Mutating an antibody against DNA polymerase III subunit chi

The target, DNA polymerase III subunit chi from Betaproteobacteria (possibly one domain of it): MTEVAFHFNAPDKVEYACRLLRKAYAKGSALFVLAEPGTAQRVELALWTLAPDAFIPHCLSGAPAHVTARTPIQIGSELPAQPHAGMLVNLQREWVAGWQQFEKVFEIVTLDDLERQSARDRLRRYRAEGVDPVWHEIKSS

The starting antibody Fv: VH: EVQLLESGGGLVQPGGSLRLSCAASGLTVSDYLMTWVRQAPGKGLEWVSGIYPSSGYTYYADSVKGRFTISRDNSKNTLYLQMNSLRAEDTAVYYCAKGESYPYSLDYWGQGTLVTVSS VL: DIQMTQSPSSLSASVGDRVTITCRSSQGIGRNLAWYQQKPEKAPQSLIYAANKLQSGVPSRFSGSGSGTDFTLTISNLQPEDFATYYCQQSDFDGSTFGGGTKVEIK

Structure prediction before any mutation:
Amino acid sequence: MTEVAFHFNAPDKVEYACRLLRKAYAKGSALFVLAEPGTAQRVELALWTLAPDAFIPHCLSGAPAHVTARTPIQIGSELPAQPHAGMLVNLQREWVAGWQQFEKVFEIVTLDDLERQSARDRLRRYRAEGVDPVWHEIKSS
Amino acid sequence: EVQLLESGGGLVQPGGSLRLSCAASGLTVSDYLMTWVRQAPGKGLEWVSGIYPSSGYTYYADSVKGRFTISRDNSKNTLYLQMNSLRAEDTAVYYCAKGESYPYSLDYWGQGTLVTVSS
Amino acid sequence: DIQMTQSPSSLSASVGDRVTITCRSSQGIGRNLAWYQQKPEKAPQSLIYAANKLQSGVPSRFSGSGSGTDFTLTISNLQPEDFATYYCQQSDFDGSTFGGGTKVEIK
């Protein structure tokens, strides 16, 4: 059964996503980052600029299949037909219809009122699906 | 030993303002979810407001939103509730409580301070 | 907002009895439910968190169960100090609600 965790009160969701990606990559995990196109580009840039001393292999979801199959971190605006990753990082406000494909889902929530409202709606939907999400307040670092 | 001591309650006319304080010892208020909970005479508990430890994000029950403001002064280790535009239905004992956001619990409570809103 | 309904609103019981208090939420809340005890003229005290986990110092005669929408607080072998009012509480990350309370009185 998919585990779901809400990480909430992020002051900057791109910076937090990078911290999460670094930790998960260090543990040998493969991840898919789901984000709107502008946010996806910001995550890609942040992986180069916010952690310049740590190489984290990643690609955009539009890359050739042989690249996406070998890359531990994939960033895109649509879920792949077959995820190679066991973990999803959701940076969008929308419900992720394919969430069950993953072993673990990270729902990232900022301080923005609209994002918090949509996150409460997603929390209710997970619970209606029989999942009991945990949540963590994001610490500033 | 943890202690939470509320103060600042009293009699106030409708439309008036009052500031409640909760002085903490044995804990650092910025490390925990701090909340205000009230209880009208002879009635049940009503959650009023909370402030998150790390972010300082504040949130409120609909019944008080726009009129009440939760805050903290970390240098004084004190939680506050600024109450404006008071109404008769705000009459209650106000408790300060310390807790965790997940799993949610309020595991230390003060003894409360009475606020009476009457003409 | 999520509404929490407690039943019964009051009950009478004798020392040694087993009593059961229920709490129902208007929506699923997983297991993120807490129980509190309040004696007259006193502040509430935490009993149970995460639906079934006893708070430090709480006697084992208190137990909680349930998940989703239906939750139960059970007091086995009721003691004189257990005559009090009991509240459930749920929270999400933007708000919280209490149940209306259940007063447990001496028969």

Everything said here about binding, structures and outcomes alike, was computed rather than measured. Residues are numbered sequentially along each chain, and those without a heavy-chain or light-chain label belong to the target.

The site combined strand residues Phe8, Val134, Trp135 and Glu137, nearby loops, and a helix bearing Arg116, Arg120, Arg124 and Arg127. In the starting model, CDR-H2 lay against Phe8, Asn9 and Glu137, with heavy-chain Tyr57 reaching Leu111, Asp113 and Arg116. CDR-H3 covered Val134 and Trp135, CDR-L1 met Arg127 and Asp132, and CDR-L3 faced the helix. Each step was made on the best design so far and compared with it.

1. Heavy-chain Y52V was combined with light-chain G28W/F93L. Heavy-chain Tyr52 had rested on target Phe8 and Glu137, and light-chain Gly28 had grazed Arg127. Light-chain Phe93 had sat among Phe6, Phe8, Ala119, Arg120, Leu123 and Trp135. Predicted binding was far weaker, and the model found no reliable pose. Shrinking two well-packed aromatic side chains was a plausible cause, although the bulky new tryptophan could also have interfered.

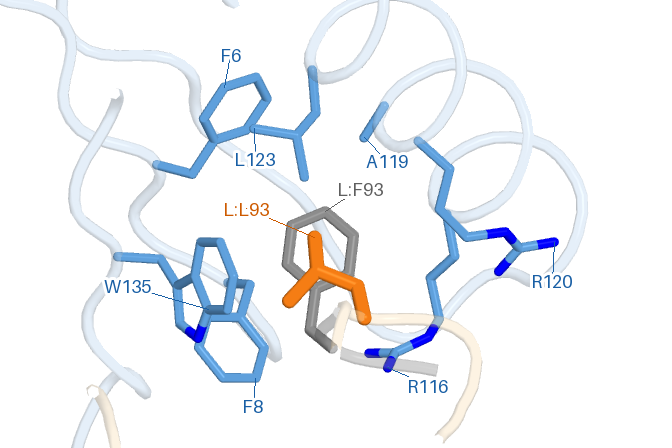
Light-chain F93L laid onto the earlier pose, with the old side chain gray, the new one orange, and target residues including Phe8, Leu123 and Trp135 blue. These views use one predicted model apiece and draw its polar contacts as dashes; the description keeps to bonds found in a majority of the models.

2. Heavy-chain S55D replaced a CDR-H2 serine that hydrogen-bonded to target Asn9 and Glu137. The variant ranked worse. The aspartate gave up those bonds for one to Ser140, perhaps because its negative charge was unwelcome beside Glu137.

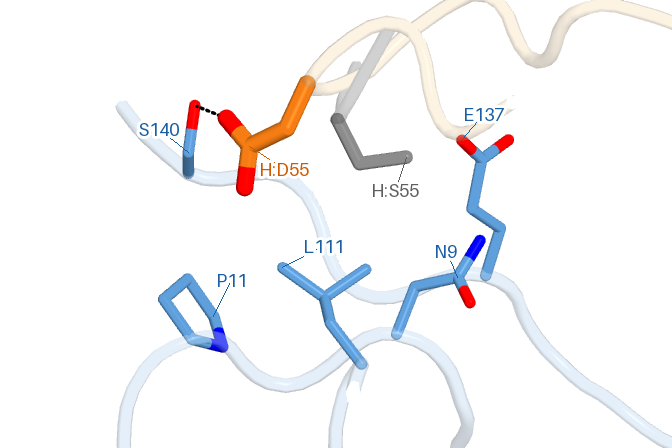
Heavy-chain S55D with target Asn9, Glu137 and Ser140.

3. This step joined heavy-chain Y52H/S54G to light-chain F93L. Both aromatic residues had touched target Phe8, while heavy-chain Ser54 had leaned on Lys139 and made a backbone hydrogen bond to Glu137. The result was a large predicted loss, with no dependable placement of the antibody. Poorer packing around Phe8 may have been responsible, but no mutation was isolated.

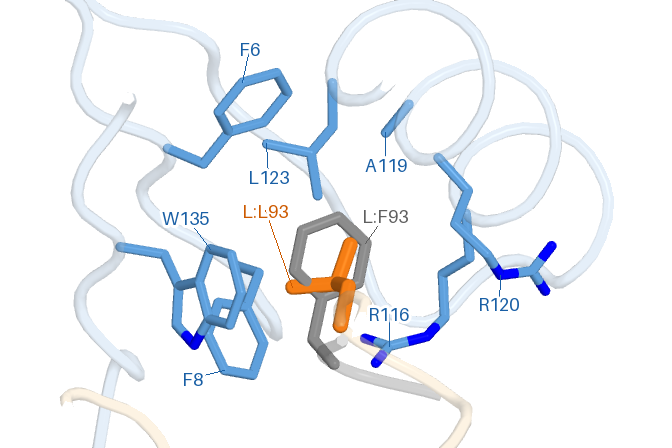
Light-chain F93L among target Phe6, Phe8, Leu123 and Trp135.

4. Heavy-chain P53S/S55G came with light-chain N32A. The proline had lain against target Glu137, the serine had bonded to Asn9 and Glu137, and the asparagine had rested on Trp135. Predicted affinity decreased. Heavy-chain Ser53 and Ser54 formed new hydrogen bonds to Glu137, but heavy-chain Gly55 and light-chain Ala32 hardly reached the target, and backbone bonds to Trp135 and Arg116 disappeared elsewhere. The losses apparently outweighed the gains.

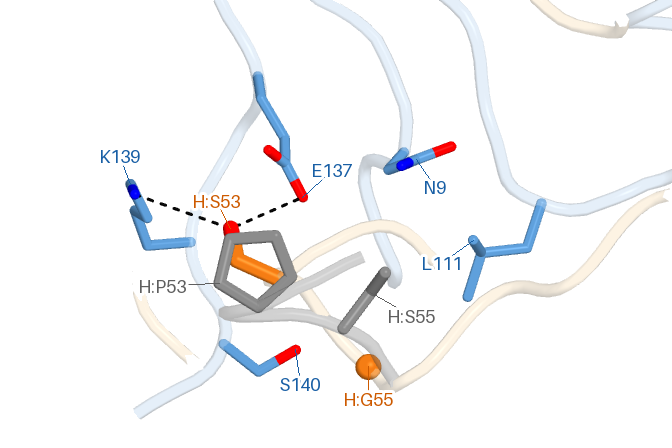
Heavy-chain P53S/S55G with target Asn9, Glu137 and Ser140.

5. Light-chain G28S added a small side chain in CDR-L1, where glycine had only brushed target Arg127. Predicted binding was stronger, and the mutation was carried forward. The serine packed against Arg127, although heavy-chain Pro53 eased away from Glu137. The added contact probably helped, and replacing a flexible glycine may also have steadied the loop.

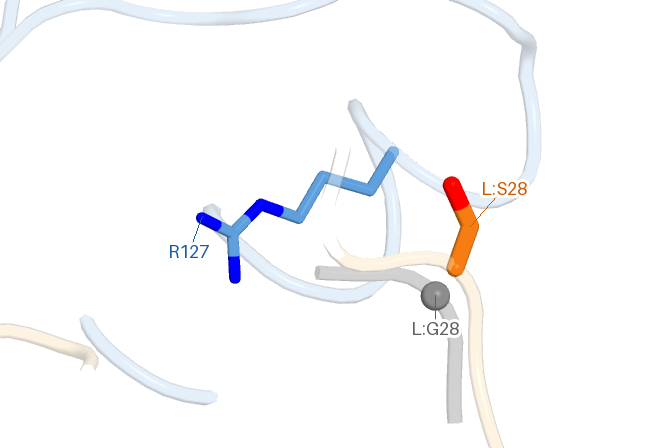
Light-chain G28S beside target Arg127.

6. Light-chain S91W enlarged a CDR-L3 residue that had been in marginal contact with target Arg127 and Trp135. By the model, this variant was less likely to bind. It gained a backbone hydrogen bond to Arg127, but light-chain Ile29, Arg31 and Phe93 lost theirs to Arg127, Asp132 and Arg116, respectively. In these surroundings, the large ring seemed to displace its neighbours.

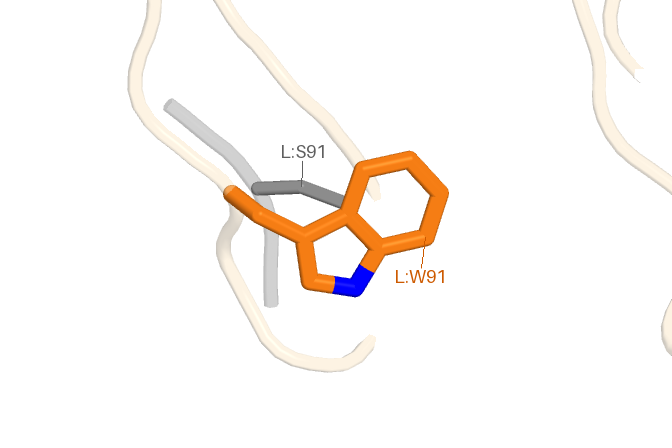
Light-chain S91W, with no target residue near enough to be drawn.

7. Heavy-chain S54R put a long, positive side chain where serine had touched target Glu137 and Lys139. The outcome was a predicted loss. Arginine kept the same contacts, and heavy-chain Pro53 settled back onto Glu137, so the contacts did not explain the result. Repulsion from Lys139 was one possibility.

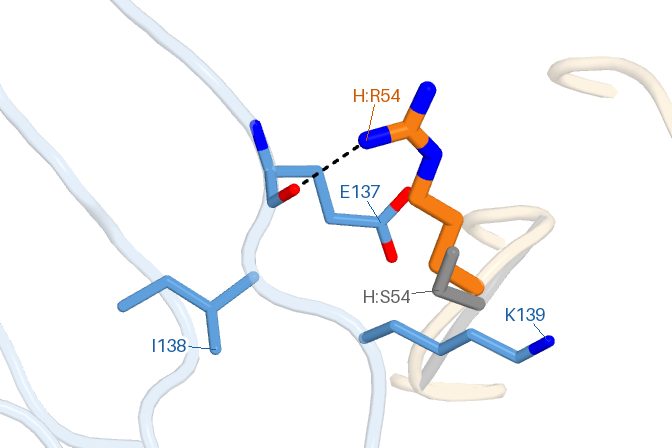
Heavy-chain S54R with target Glu137, Ile138 and Lys139.

8. Heavy-chain P53S was tried alone, at a proline that now only skimmed target Glu137. It ranked worse. The new serine hydrogen-bonded to Glu137 and heavy-chain Ser54 reached the backbone of Ser140, but heavy-chain Ser55 lost its bonds to Glu137. In this design the loop appeared to trade existing hydrogen bonds for less useful ones.

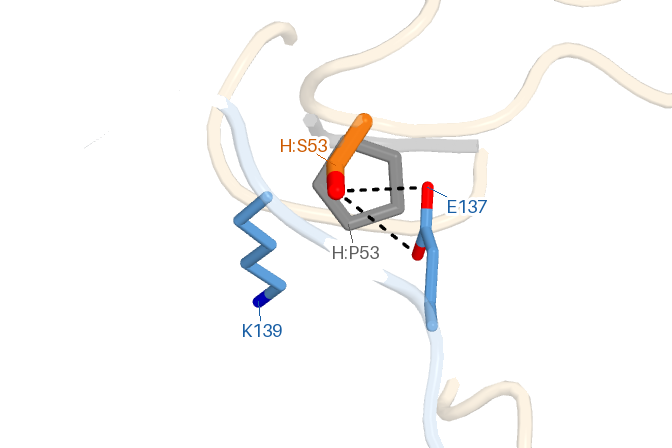
Heavy-chain P53S with target Glu137 and Lys139.

9. Light-chain I29V/G30S/S91W altered two loops. The isoleucine had made a backbone hydrogen bond to target Arg127, which the glycine and serine had only grazed. Predicted affinity decreased. Light-chain Ser30 bonded to Asp132 and light-chain Trp91 made a backbone bond to Arg127, but light-chain Val29 lacked the isoleucine's bond. Backbone bonds from light-chain Arg31 to Asp132 and heavy-chain Ser101 to Trp135 also went, suggesting another unfavorable exchange.

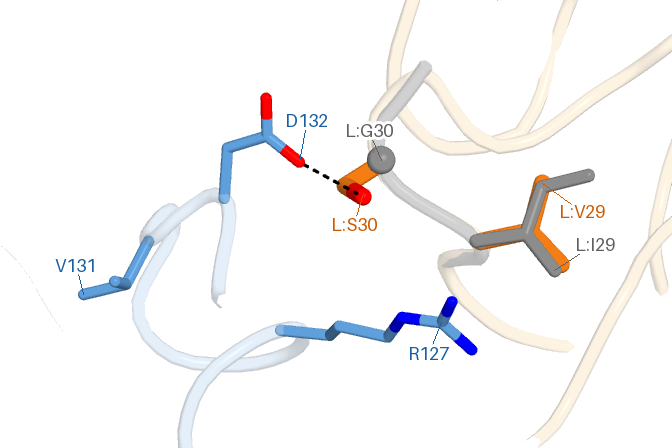
Light-chain I29V/G30S with target Arg127, Val131 and Asp132.

10. Heavy-chain Y52G/S54L was paired with light-chain D92E. The tyrosine had covered target Phe8 and Glu137, the serine had contacted Glu137 and Lys139, and the aspartate had formed a salt bridge with Arg120. The model judged binding far less likely and could not settle on a pose. Removing the tyrosine ring was the most drastic change chemically, though any of the three could have contributed.

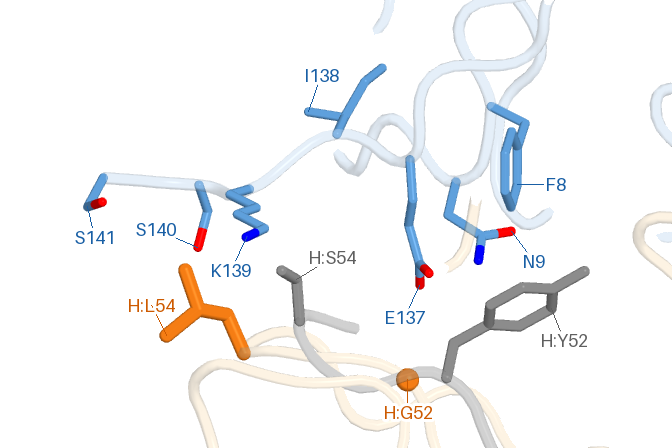
Heavy-chain Y52G/S54L near target Phe8, Glu137 and Lys139.

11. Light-chain G30S/N32S/S91W replaced the asparagine lying on target Trp135, along with the glycine and serine at the fringe of Arg127. Predicted affinity increased, and all three mutations were kept. Light-chain Ser30 bonded to Asp132, light-chain Trp91 made its backbone bond to Arg127, and light-chain Phe93 gained packing on Arg116, although several backbone bonds were again lost. Unlike step 9, this variant retained light-chain Ile29 and shortened light-chain residue 32. The smaller residue may have made room for the tryptophan, but the gain could be assigned only to the combination.

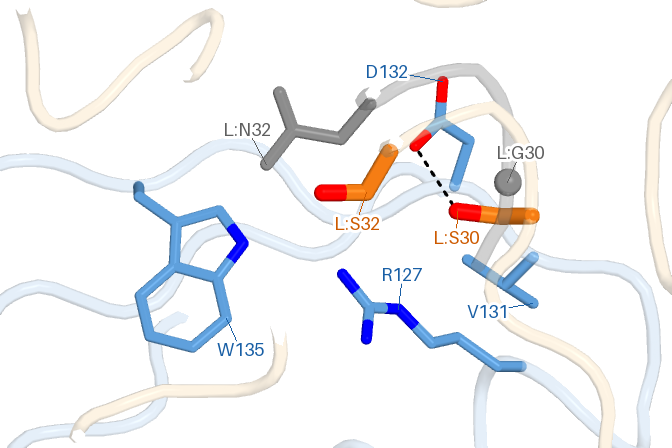
Light-chain G30S/N32S with target Arg127, Asp132 and Trp135.

12. Heavy-chain Y52F removed just the hydroxyl from the ring resting on target Phe8 and Glu137. A large predicted loss followed. Phenylalanine packed on the same residues, and the small contact shifts elsewhere offered no clear explanation. Because the mutation stood alone, it implied that the hydroxyl mattered, possibly by supporting the loop's shape or suiting its polar surroundings.

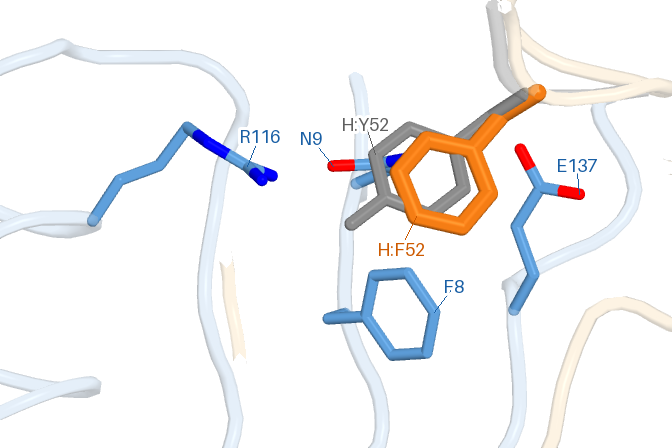
Heavy-chain Y52F with target Phe8, Asn9, Arg116 and Glu137.

13. Heavy-chain P53S/G99S accompanied light-chain I29V. The proline had again been lying against target Glu137, the CDR-H3 glycine had lacked any steady target contact, and the isoleucine had just reached Arg127. The variant ranked better and became the best design so far. Heavy-chain Ser53 hydrogen-bonded to Glu137, heavy-chain Ser54 to Ser140, and light-chain Ser30 to Arg127, while the other two mutated residues gained no contacts. Heavy-chain P53S had ranked worse alone in step 8, so its effect probably depended on its companions or on the remodelled light chain.

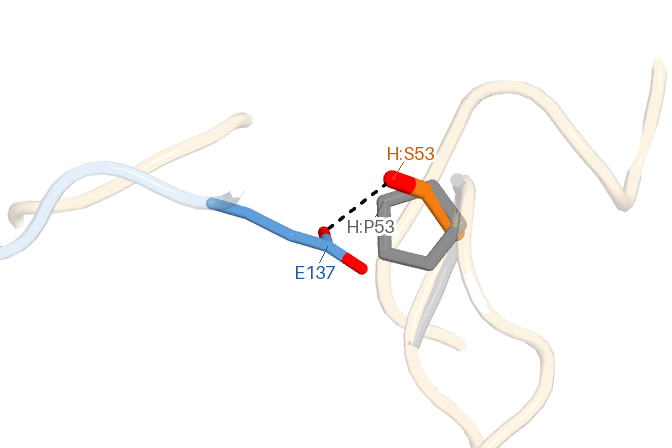
Heavy-chain P53S beside target Glu137.

14. Heavy-chain S55I placed a branched, nonpolar side chain where serine had bonded to target Asn9 and, through the backbone, to Glu137. Predicted binding was much weaker, and no trustworthy pose emerged. Together with the aspartate and glycine variants, this suggested a position suited to a small, neutral hydrogen-bonding side chain.

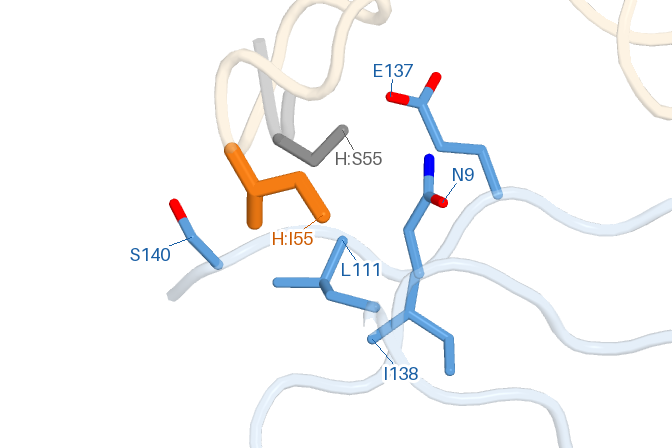
Heavy-chain S55I near target Asn9, Leu111 and Glu137.

15. Heavy-chain Y52F/S54Q was made with light-chain D92M. The tyrosine had packed against target Phe8 and Glu137, the serine had engaged Glu137, Lys139 and Ser140, and the aspartate had paired with Arg120 and Arg124. The design ranked far worse, and its placement was uncertain. Heavy-chain Y52F had already been costly alone, and removing a negative charge beside the arginines may have added to the harm.

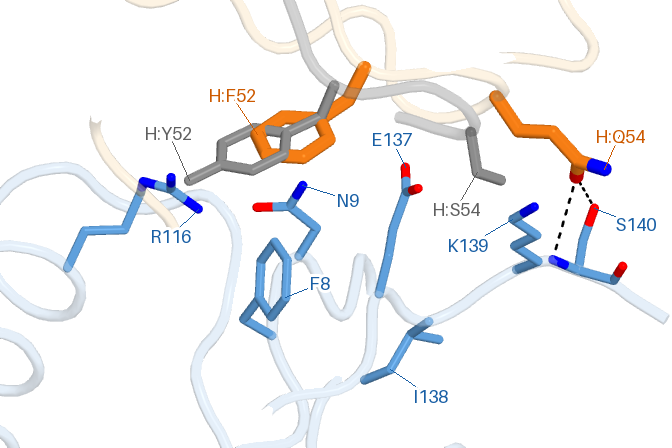
Heavy-chain Y52F/S54Q near target Phe8, Glu137, Lys139 and Ser140.

16. This step combined heavy-chain Y102R/Y104F with light-chain S30I. Both CDR-H3 tyrosines had lain on target Trp135, the first also on Val134, and the serine had hydrogen-bonded to Arg127 and Asp132. Predicted affinity decreased sharply, leaving no reliable structure to inspect. Loss of aromatic packing and loss of the serine hydroxyl were both reasonable explanations, and they could not be separated.

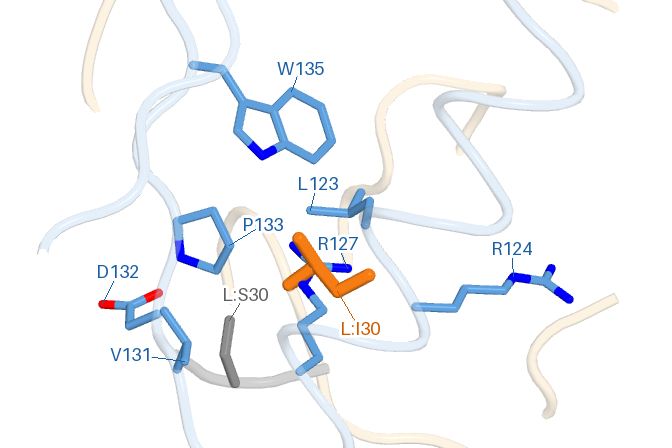
Light-chain S30I laid onto the earlier pose, near target Arg127, Asp132 and Trp135.

17. Light-chain D92N/F93W/D94N neutralized two CDR-L3 aspartates and enlarged the ring between them. The aspartates had formed salt bridges with target Arg116, Arg120 and Arg124, and the phenylalanine had nestled against Phe8, Val109, Arg116 and Arg120. The predicted loss was large, with no convincing pose. Amides cannot offset the helix's positive charge, and tryptophan may have been too bulky, but neither effect was tested alone.

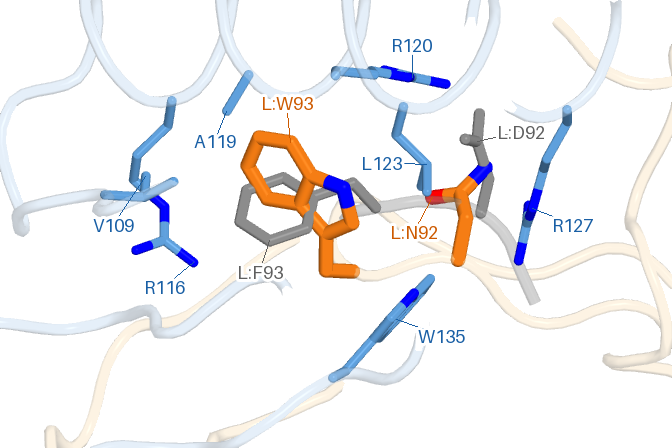
Light-chain D92N/F93W laid onto the earlier pose, near target Val109, Arg116 and Arg120.

The best design overall came from step 13 and ranked far better than the start, with a confidently predicted interface. It carried heavy-chain P53S/G99S and light-chain G28S/I29V/G30S/N32S/S91W.

Its sequence: VH: EVQLLESGGGLVQPGGSLRLSCAASGLTVSDYLMTWVRQAPGKGLEWVSGIYSSSGYTYYADSVKGRFTISRDNSKNTLYLQMNSLRAEDTAVYYCAKSESYPYSLDYWGQGTLVTVSS VL: DIQMTQSPSSLSASVGDRVTITCRSSQSVSRSLAWYQQKPEKAPQSLIYAANKLQSGVPSRFSGSGSGTDFTLTISNLQPEDFATYYCQQWDFDGSTFGGGTKVEIK

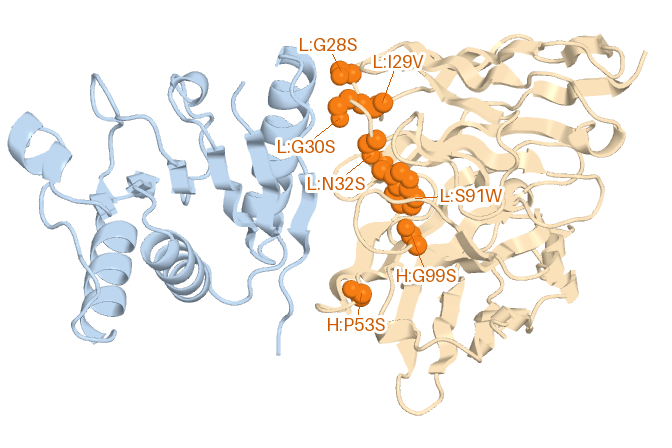
The whole final complex, with the target pale blue, the antibody pale orange, and side chains that differ from the start as orange spheres.

Against this target, the predictions favored aromatic residues over the nonpolar patches: heavy-chain Tyr52 and light-chain Phe93 at Phe8, heavy-chain Tyr102 and Tyr104 at Trp135, and the unmutated heavy-chain Tyr57 at Leu111. The evidence was clearest for heavy-chain Tyr52, where even phenylalanine ranked far worse. Opposite the arginine-rich helix, they favored acidic light-chain Asp92 and Asp94, although these were changed only in combinations.

At the polar edges, the predictions favored serines: heavy-chain positions 53 to 55 facing Asn9, Glu137 and Ser140, and light-chain positions 28 and 30 facing Arg127 and Asp132. Heavy-chain Ser53 and light-chain Trp91 were favored only in company, the latter with serines at light-chain positions 30 and 32. The changes to avoid, by the model, were replacing the central aromatics, removing the CDR-L3 negative charges, and putting bulky or charged side chains at heavy-chain positions 54 and 55.